Side-chain replacements in a minibinder against a Lentisphaera thioredoxin-like protein

The target was a thioredoxin-like fold domain-containing protein from Lentisphaera, or possibly one domain of it: MFPDGVTYADGDEVDLRVLQDKTLALYFTSSNNPQSPEFESLLRDMAIKYDYRLSVVVVNSGPDYEEFAEYMDKYGSDFFIVSDKRSKTLTSKYKIVKTPTLIIYGMNGELIEEDGVESLVNNYPRIVPDWE

The starting design was a helical minibinder of 93 residues: SRERLRRRGYRKLRRGFIEIFKRFRYLGISDEEFEEEVRKFIDKLAREEPEIDEELKKRALRDLKKIRDLLVEGVEEDRERRRRRRRRRRRRR

This is the structural model for those sequences.
Amino acid sequence: MFPDGVTYADGDEVDLRVLQDKTLALYFTSSNNPQSPEFESLLRDMAIKYDYRLSVVVVNSGPDYEEFAEYMDKYGSDFFIVSDKRSKTLTSKYKIVKTPTLIIYGMNGELIEEDGVESLVNNYPRIVPDWE
Amino acid sequence: SRERLRRRGYRKLRRGFIEIFKRFRYLGISDEEFEEEVRKFIDKLAREEPEIDEELKKRALRDLKKIRDLLVEGVEEDRERRRRRRRRRRRRR
């Protein structure tokens, strides 16, 4: 899924082994569609609480990658990000028409959840153990 | 820029806290011992990262309790999940 790898939100290089054997939460967002602070706080708490078994990778689906990258540098300490090229590829692959969108892959690469935003809002934290 | 370096320092502090906790979760280390290891880590990282100042250290330490509490909850939930999965496998024998 990430042939070019991922980085920390500040651009620092990541050893891809940190994603190995973990649930993957793909979070599609855009700087021109502001997110609820409450939802992002929930996502951040999840990223910390389940760090040993789950990783959050944030994908820019908006038109301005530089603005996205600056936002993530400021507020994305607990997340990973992907390049502009990879962001466009993933956004197209998943046919992302609205943000936020959260898609969950299991530890073995299996698609588990396509409505992750709704699931988190309604069922966090009880839903996270079901995302294996 | 200085601000970008400062944010990188903060991220490294947060990541380090998580890794210290994960290393010690199975060792039965006291809260006091964990706090001591955290202080040593902060001092070491501050020598290596140029924009970690006293304000950033204070901010990171304020966040530490929340980070630790979340990690404890997560580890406990994982242990309970593993116990439930083992019980289900035994019932199928």

The binder met the target through two helices. Its arginine-rich helix 1 faced a largely acidic surface that included target D10, D12, D51, D73 and D78. Its helix 3 lay along target D45, I48, K49, Y50 and Y52 and extended toward target R53 and E132. All structures and binding changes described here came from a model's predictions, and none was measured.

Trial 1. With the starting design as the running best, E76->R and D78->E were made in binder helix 3. E76 had no lasting contact with the target, while binder D78 rested against target Y52. The pair was predicted to destabilize the complex severely. R76 made no steady contact, and E78 stayed on Y52. In helix 1, binder R4 and R7 gained salt bridges to target E70, but binder R8 lost its packing against target D10 and D12. This suggested a shifted pose, though neither replacement could be singled out as the cause.

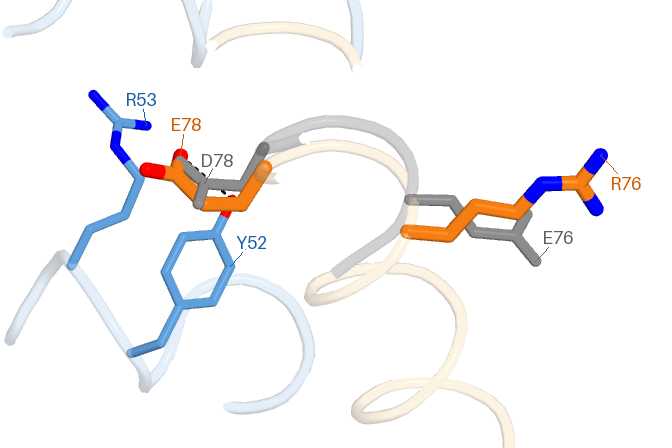
Binder D78->E and E76->R with target Y52 and R53, showing old side chains in gray, new ones in orange and target residues in blue. Dashes in these pictures mark polar contacts in a single prediction; the text goes by what most predictions agree on, which may be fewer bonds.

Trial 2. R8->F replaced a helix 1 arginine that lay against target D10 and D12. It was predicted to be very harmful. The phenylalanine only grazed D10, and binder R11 lost its salt bridge to target D12 while forming one to target D73. An uncharged aromatic ring was probably a poor partner for this acidic loop.

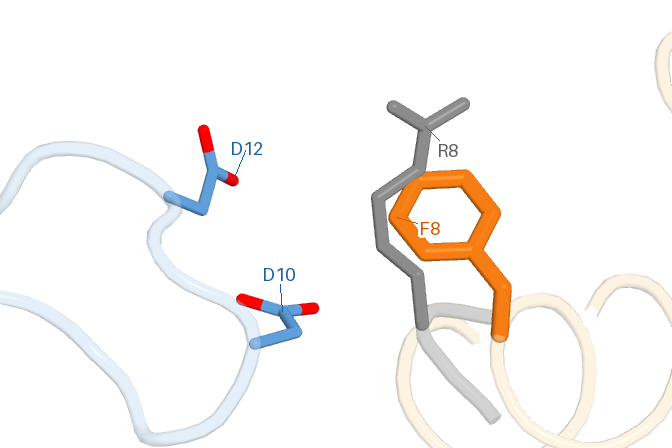
Binder R8->F with target D10 and D12.

Trial 3. L70->E changed a helix 3 leucine that sat against target D45, I48 and K49. A large destabilization was predicted, and the binder could no longer be placed with confidence. Although glutamate might have paired with K49, it would also have put a negative charge beside D45 and removed a nonpolar partner from I48. Those costs probably dominated.

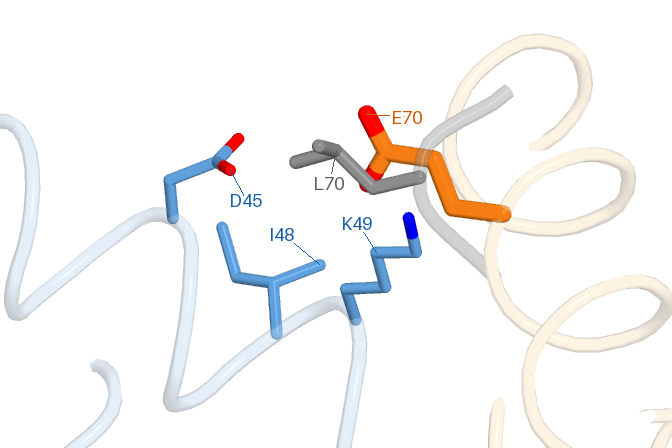
Binder L70->E with target D45, I48 and K49.

Trial 4. D78->E was combined with R84->E, also in helix 3. Binder D78 touched target Y52, and R84 had no regular partner on the target. Together they were predicted to be strongly harmful. Neither glutamate held a steady contact, so position 78 lost its packing on Y52. As in trial 1, binder R8 came away from target D10 and D12, and binder R11 formed a hydrogen bond to the backbone of target D73. The lost packing may have mattered, but the two replacements could not be separated.

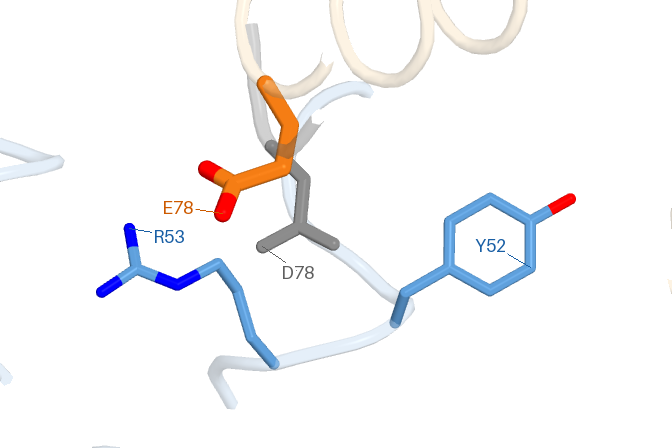
Binder D78->E with target Y52 and R53.

Trial 5. D78->E was combined with R81->H. Binder D78 lay on target Y52, while R81 formed a salt bridge with target E132 and sat near the like charge of target R53. The pair was predicted to stabilize the complex, and both replacements entered the running best. E78 kept the Y52 contact and added a salt bridge to R53, and H81 settled against target P129. The shorter, mostly neutral histidine probably relieved repulsion from R53 and may have let the glutamate reach it. This would fit the absence of that bridge in trials 1 and 4, although neither replacement was tested alone.

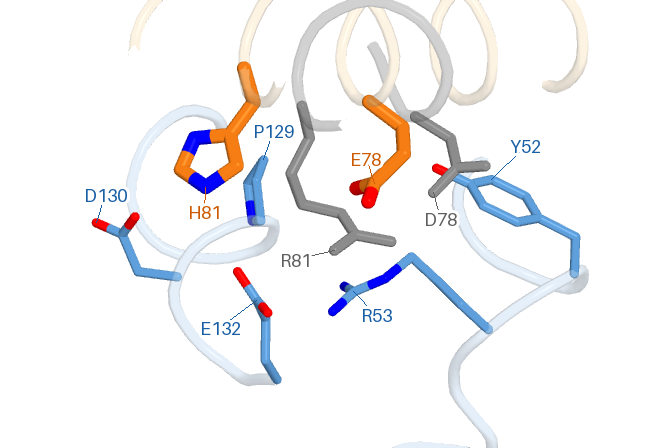
Binder R81->H and D78->E with target Y52, R53, P129, D130 and E132.

Trial 6. D63->L altered a helix 3 aspartate that had no steady contact with the target. The prediction was a severe destabilization, with no reliable placement of the binder. The contacts did not explain this result.

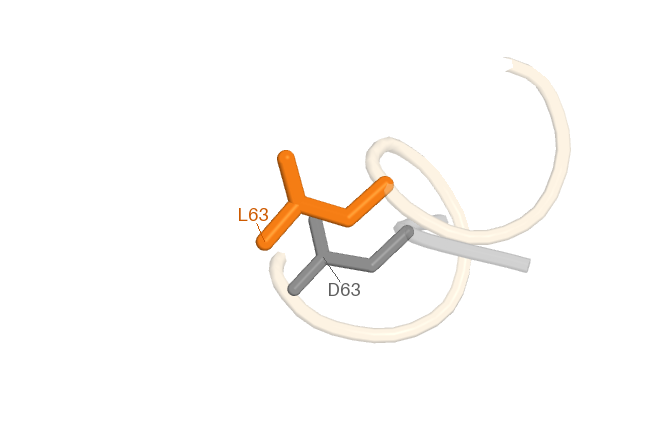
Binder D63->L, with no target residue near enough to be drawn.

Trial 7. R15->E reversed the charge of a helix 1 residue that formed a salt bridge with target D51. The reversal was predicted to be very harmful. E15 merely brushed target Y8, and binder R11 lost its contact with target S77. The likely reason was that an attraction to D51 had been exchanged for a negative charge facing an already acidic surface.

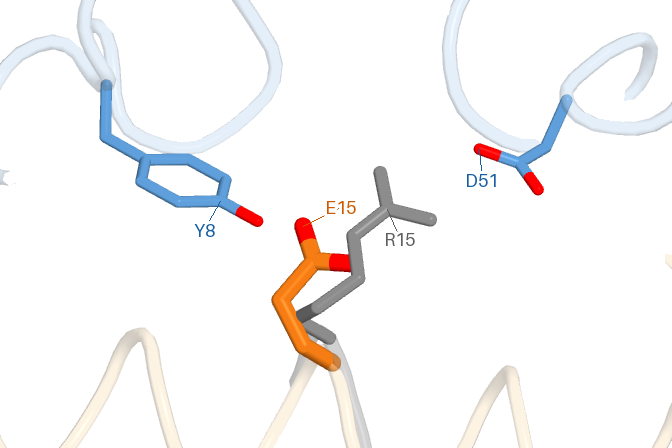
Binder R15->E with target Y8 and D51.

Trial 8. R15->E was paired with I67->V in helix 3. R15 bridged to target D51, and I67 lay against target I48. These replacements were predicted to destabilize the complex greatly. E15 formed a hydrogen bond to target Y8 and touched target V18, while V67 had no steady contact. Binder R4 and R7 also lost their packing on target D73. The new contacts apparently did not compensate for the missing salt bridge. Since R15->E alone had caused a large predicted loss, the valine's share was unclear.

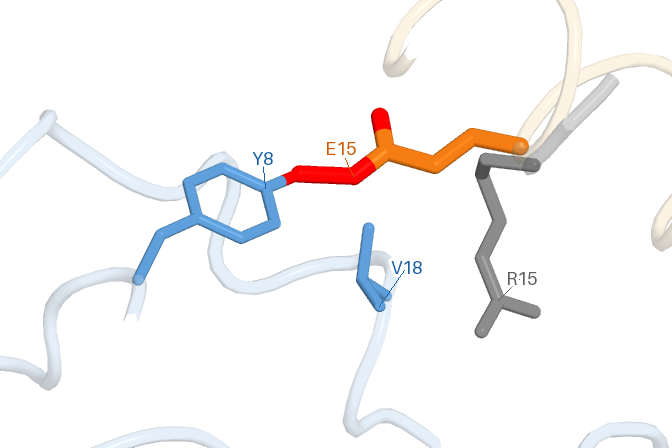
Binder R15->E with target Y8 and V18, the old binder laid onto the new pose.

Trial 9. R4->K in helix 1 accompanied R59->E in helix 3. In the running best, R4 lay against target D73 and formed a salt bridge with it, whereas R59 had no lasting target contact. The combination was predicted to be highly harmful. K4 paired with target E70 instead, and E59 found no partner. Binder R8 lost its packing on target D10 and D12 and its salt bridge to D12. That disruption may have accounted for the result, but either replacement could have caused it.

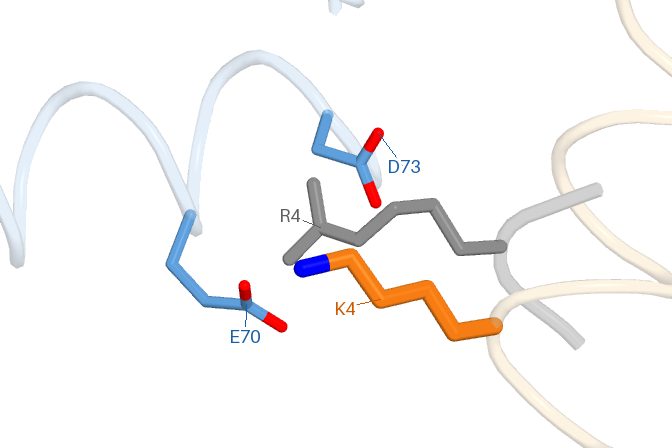
Binder R4->K with target E70 and D73.

Trial 10. I67->V was made together with R89->G, near the binder's C terminus. I67 touched target I48, and R89 made no steady contact. The pair was predicted to be harmful, though less so than the earlier losses. V67 still reached I48, and G89 had no target partner. Valine offers less nonpolar surface than isoleucine, and glycine tends to weaken helices, so either could have contributed.

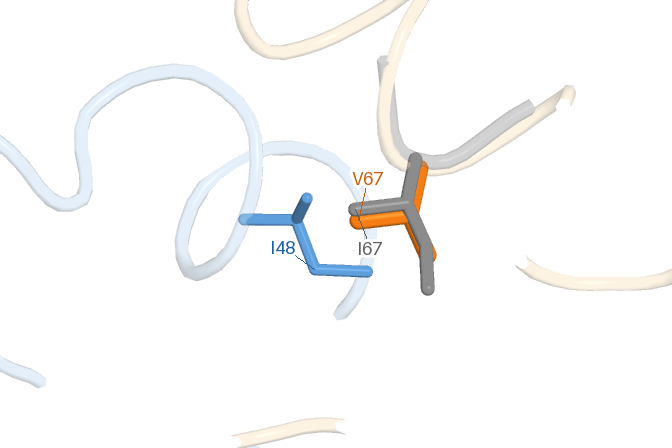
Binder I67->V with target I48.

Trial 11. R68->F replaced a helix 3 arginine that did not regularly touch the target. A large loss of complex stability was predicted. F68 made no steady contact either, yet binder R8 lost its hold on target D12, and binder R11 left target Y8 and gained bonds to target D73. The effect seemed indirect, and the contacts did not show how it reached helix 1.

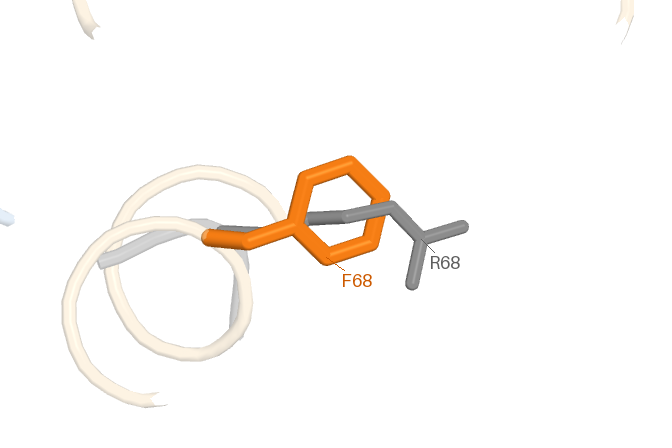
Binder R68->F, with no target residue near enough to be drawn.

Trial 12. I18->R in helix 1 was combined with L70->N in helix 3. I18 rested on target D51, and L70 on target D45, I48 and K49. The pair was predicted to be severely destabilizing, and no trustworthy pose emerged. As in trial 3, a polar residue at position 70 probably could not stand in for leucine against I48. The effect of I18->R itself remained unknown.

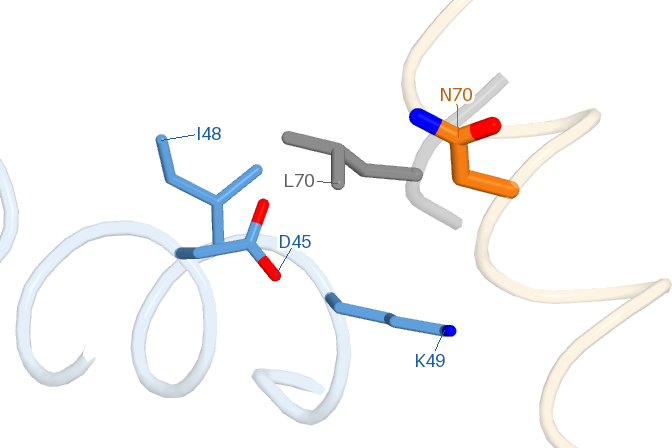
Binder L70->N with target D45, I48 and K49.

Trial 13. R84->E was made alone, at a helix 3 position without a steady target partner. It was predicted to be harmless, with essentially no change, and was not carried forward. E84 likewise stayed clear of the target. Because this variant contained both glutamates of trial 4 along with H81, the earlier loss may have depended on the arginine then at position 81.

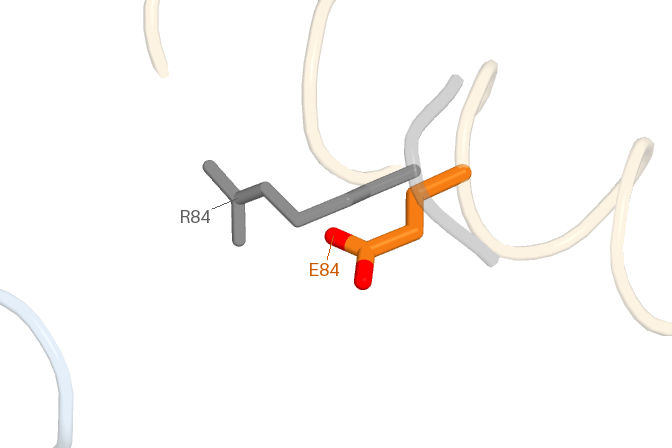
Binder R84->E, with no target residue near enough to be drawn.

Trial 14. Y10->L changed a helix 1 tyrosine that made no lasting contact with the target. It was predicted to be helpful and joined E78 and H81 in the running best. L10 also had no steady target contact, but binder H81 gained a hydrogen bond to the backbone of target P129. Leucine favors helices and may have adjusted the binder's own packing, although the contacts did not establish such a link.

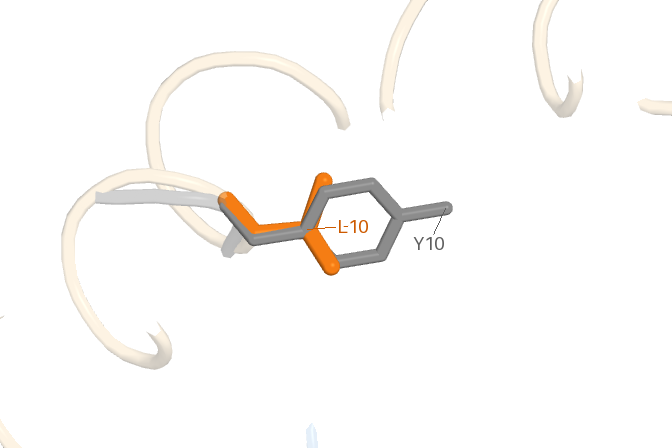
Binder Y10->L, with no target residue near enough to be drawn.

Trial 15. R4->K was paired with E36->R in helix 2. R4 touched target D73 and formed a salt bridge with it, while E36 had no regular target partner. The predicted stability of the complex stayed about the same, and neither replacement was kept. K4 only skimmed D73, R36 made no steady contact, and binder R25 gained a contact with target Y52. The R4 salt bridge therefore seemed dispensable here. This cast suspicion on R59->E in trial 9, although the two trials had different backgrounds.

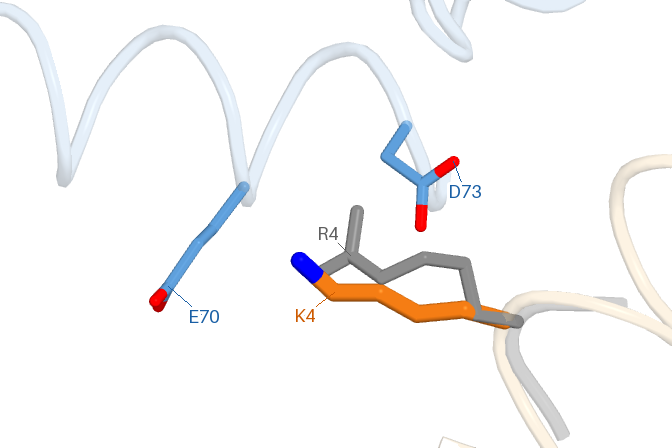
Binder R4->K with target E70 and D73.

Trial 16. R15->E and I67->V were applied to the running best that now carried L10. As before, R15 paired with target D51 and I67 lay on target I48. The replacements were predicted to be very harmful, and this time the binder's position was uncertain. L10 evidently did not offset them, and the charge reversal near D51 remained the likeliest cause.

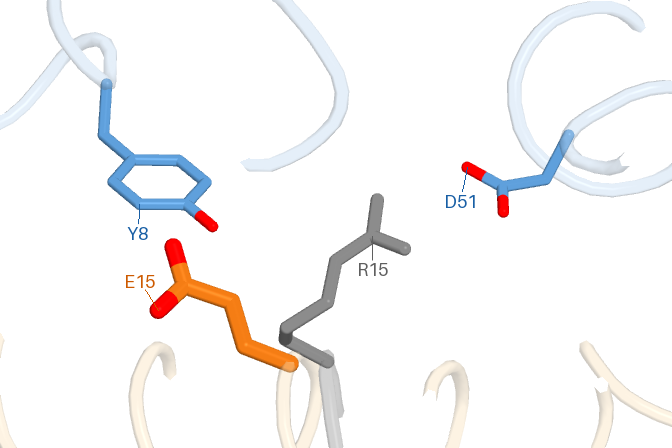
Binder R15->E with target Y8 and D51, the variant laid onto the earlier design's pose.

Trial 17. R11->Q and K22->R were made in helix 1. R11 lay against target Y8, D12 and S77 and formed salt bridges with target D10 and D12. Binder K22 bridged to target D51 and sat near the target's own K22. The pair was predicted to destabilize the complex markedly. R22 reproduced the lysine's contacts. Q11 kept S77 and formed a hydrogen bond to the backbone of target D73, but no longer engaged Y8, D10 or D12. Losing the charge at position 11 was the more plausible cause, though it was not isolated.

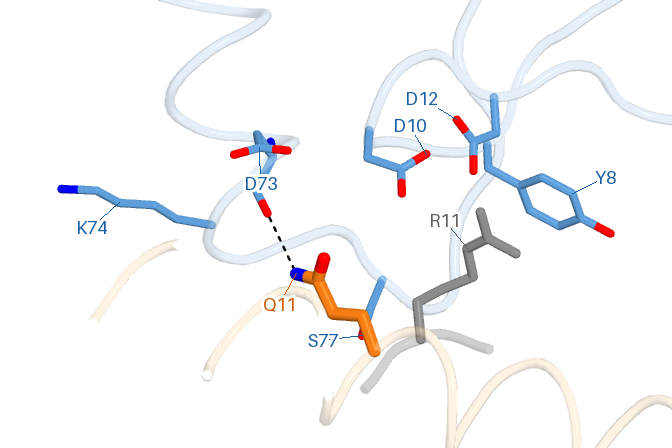
Binder R11->Q with target Y8, D10, D12, D73, K74 and S77.

The best design overall came from trial 14 and carried Y10->L, D78->E and R81->H. It had a confidently modelled interface and was predicted to form a far more stable complex than the starting design: SRERLRRRGLRKLRRGFIEIFKRFRYLGISDEEFEEEVRKFIDKLAREEPEIDEELKKRALRDLKKIRDLLVEGVEEEREHRRRRRRRRRRRR

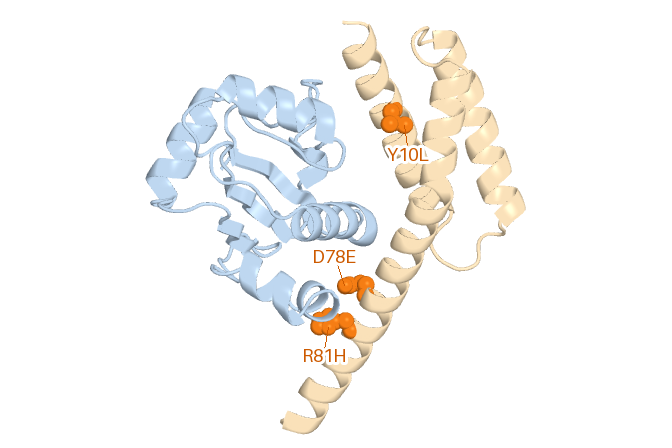
The whole final complex, with the target in pale blue, the binder in pale orange and the side chains that differ from the start as orange spheres.

Against this target, the predictions favored positive charge along binder helix 1, with R8 and R11 at the target's D10 and D12 loop and R15 at target D51. Binder R7 and R14 added salt bridges to target D73 and D78, but were never varied. On helix 3, the predictions favored leucine at position 70 against target I48, flanked by the nonpolar I67 and L71. Binder E73 and E77, also never varied, paired with target K49. Farther along, the favored combination was glutamate at position 78, meeting target Y52 and R53, with histidine at position 81, meeting target P129, D130 and E132. Away from the interface, leucine was preferred to tyrosine at binder position 10.

The predictions disfavored variants that lost the positive charge at binder position 8, 11 or 15, placed a polar residue at position 70, or carried E78 while keeping R81. New bonds from binder position 11 to target D73 repeatedly accompanied predicted losses, usually as binder R8 loosened from the acidic loop. Positions without target contacts were not necessarily free to change, since D63->L and R68->F were each predicted to be very harmful.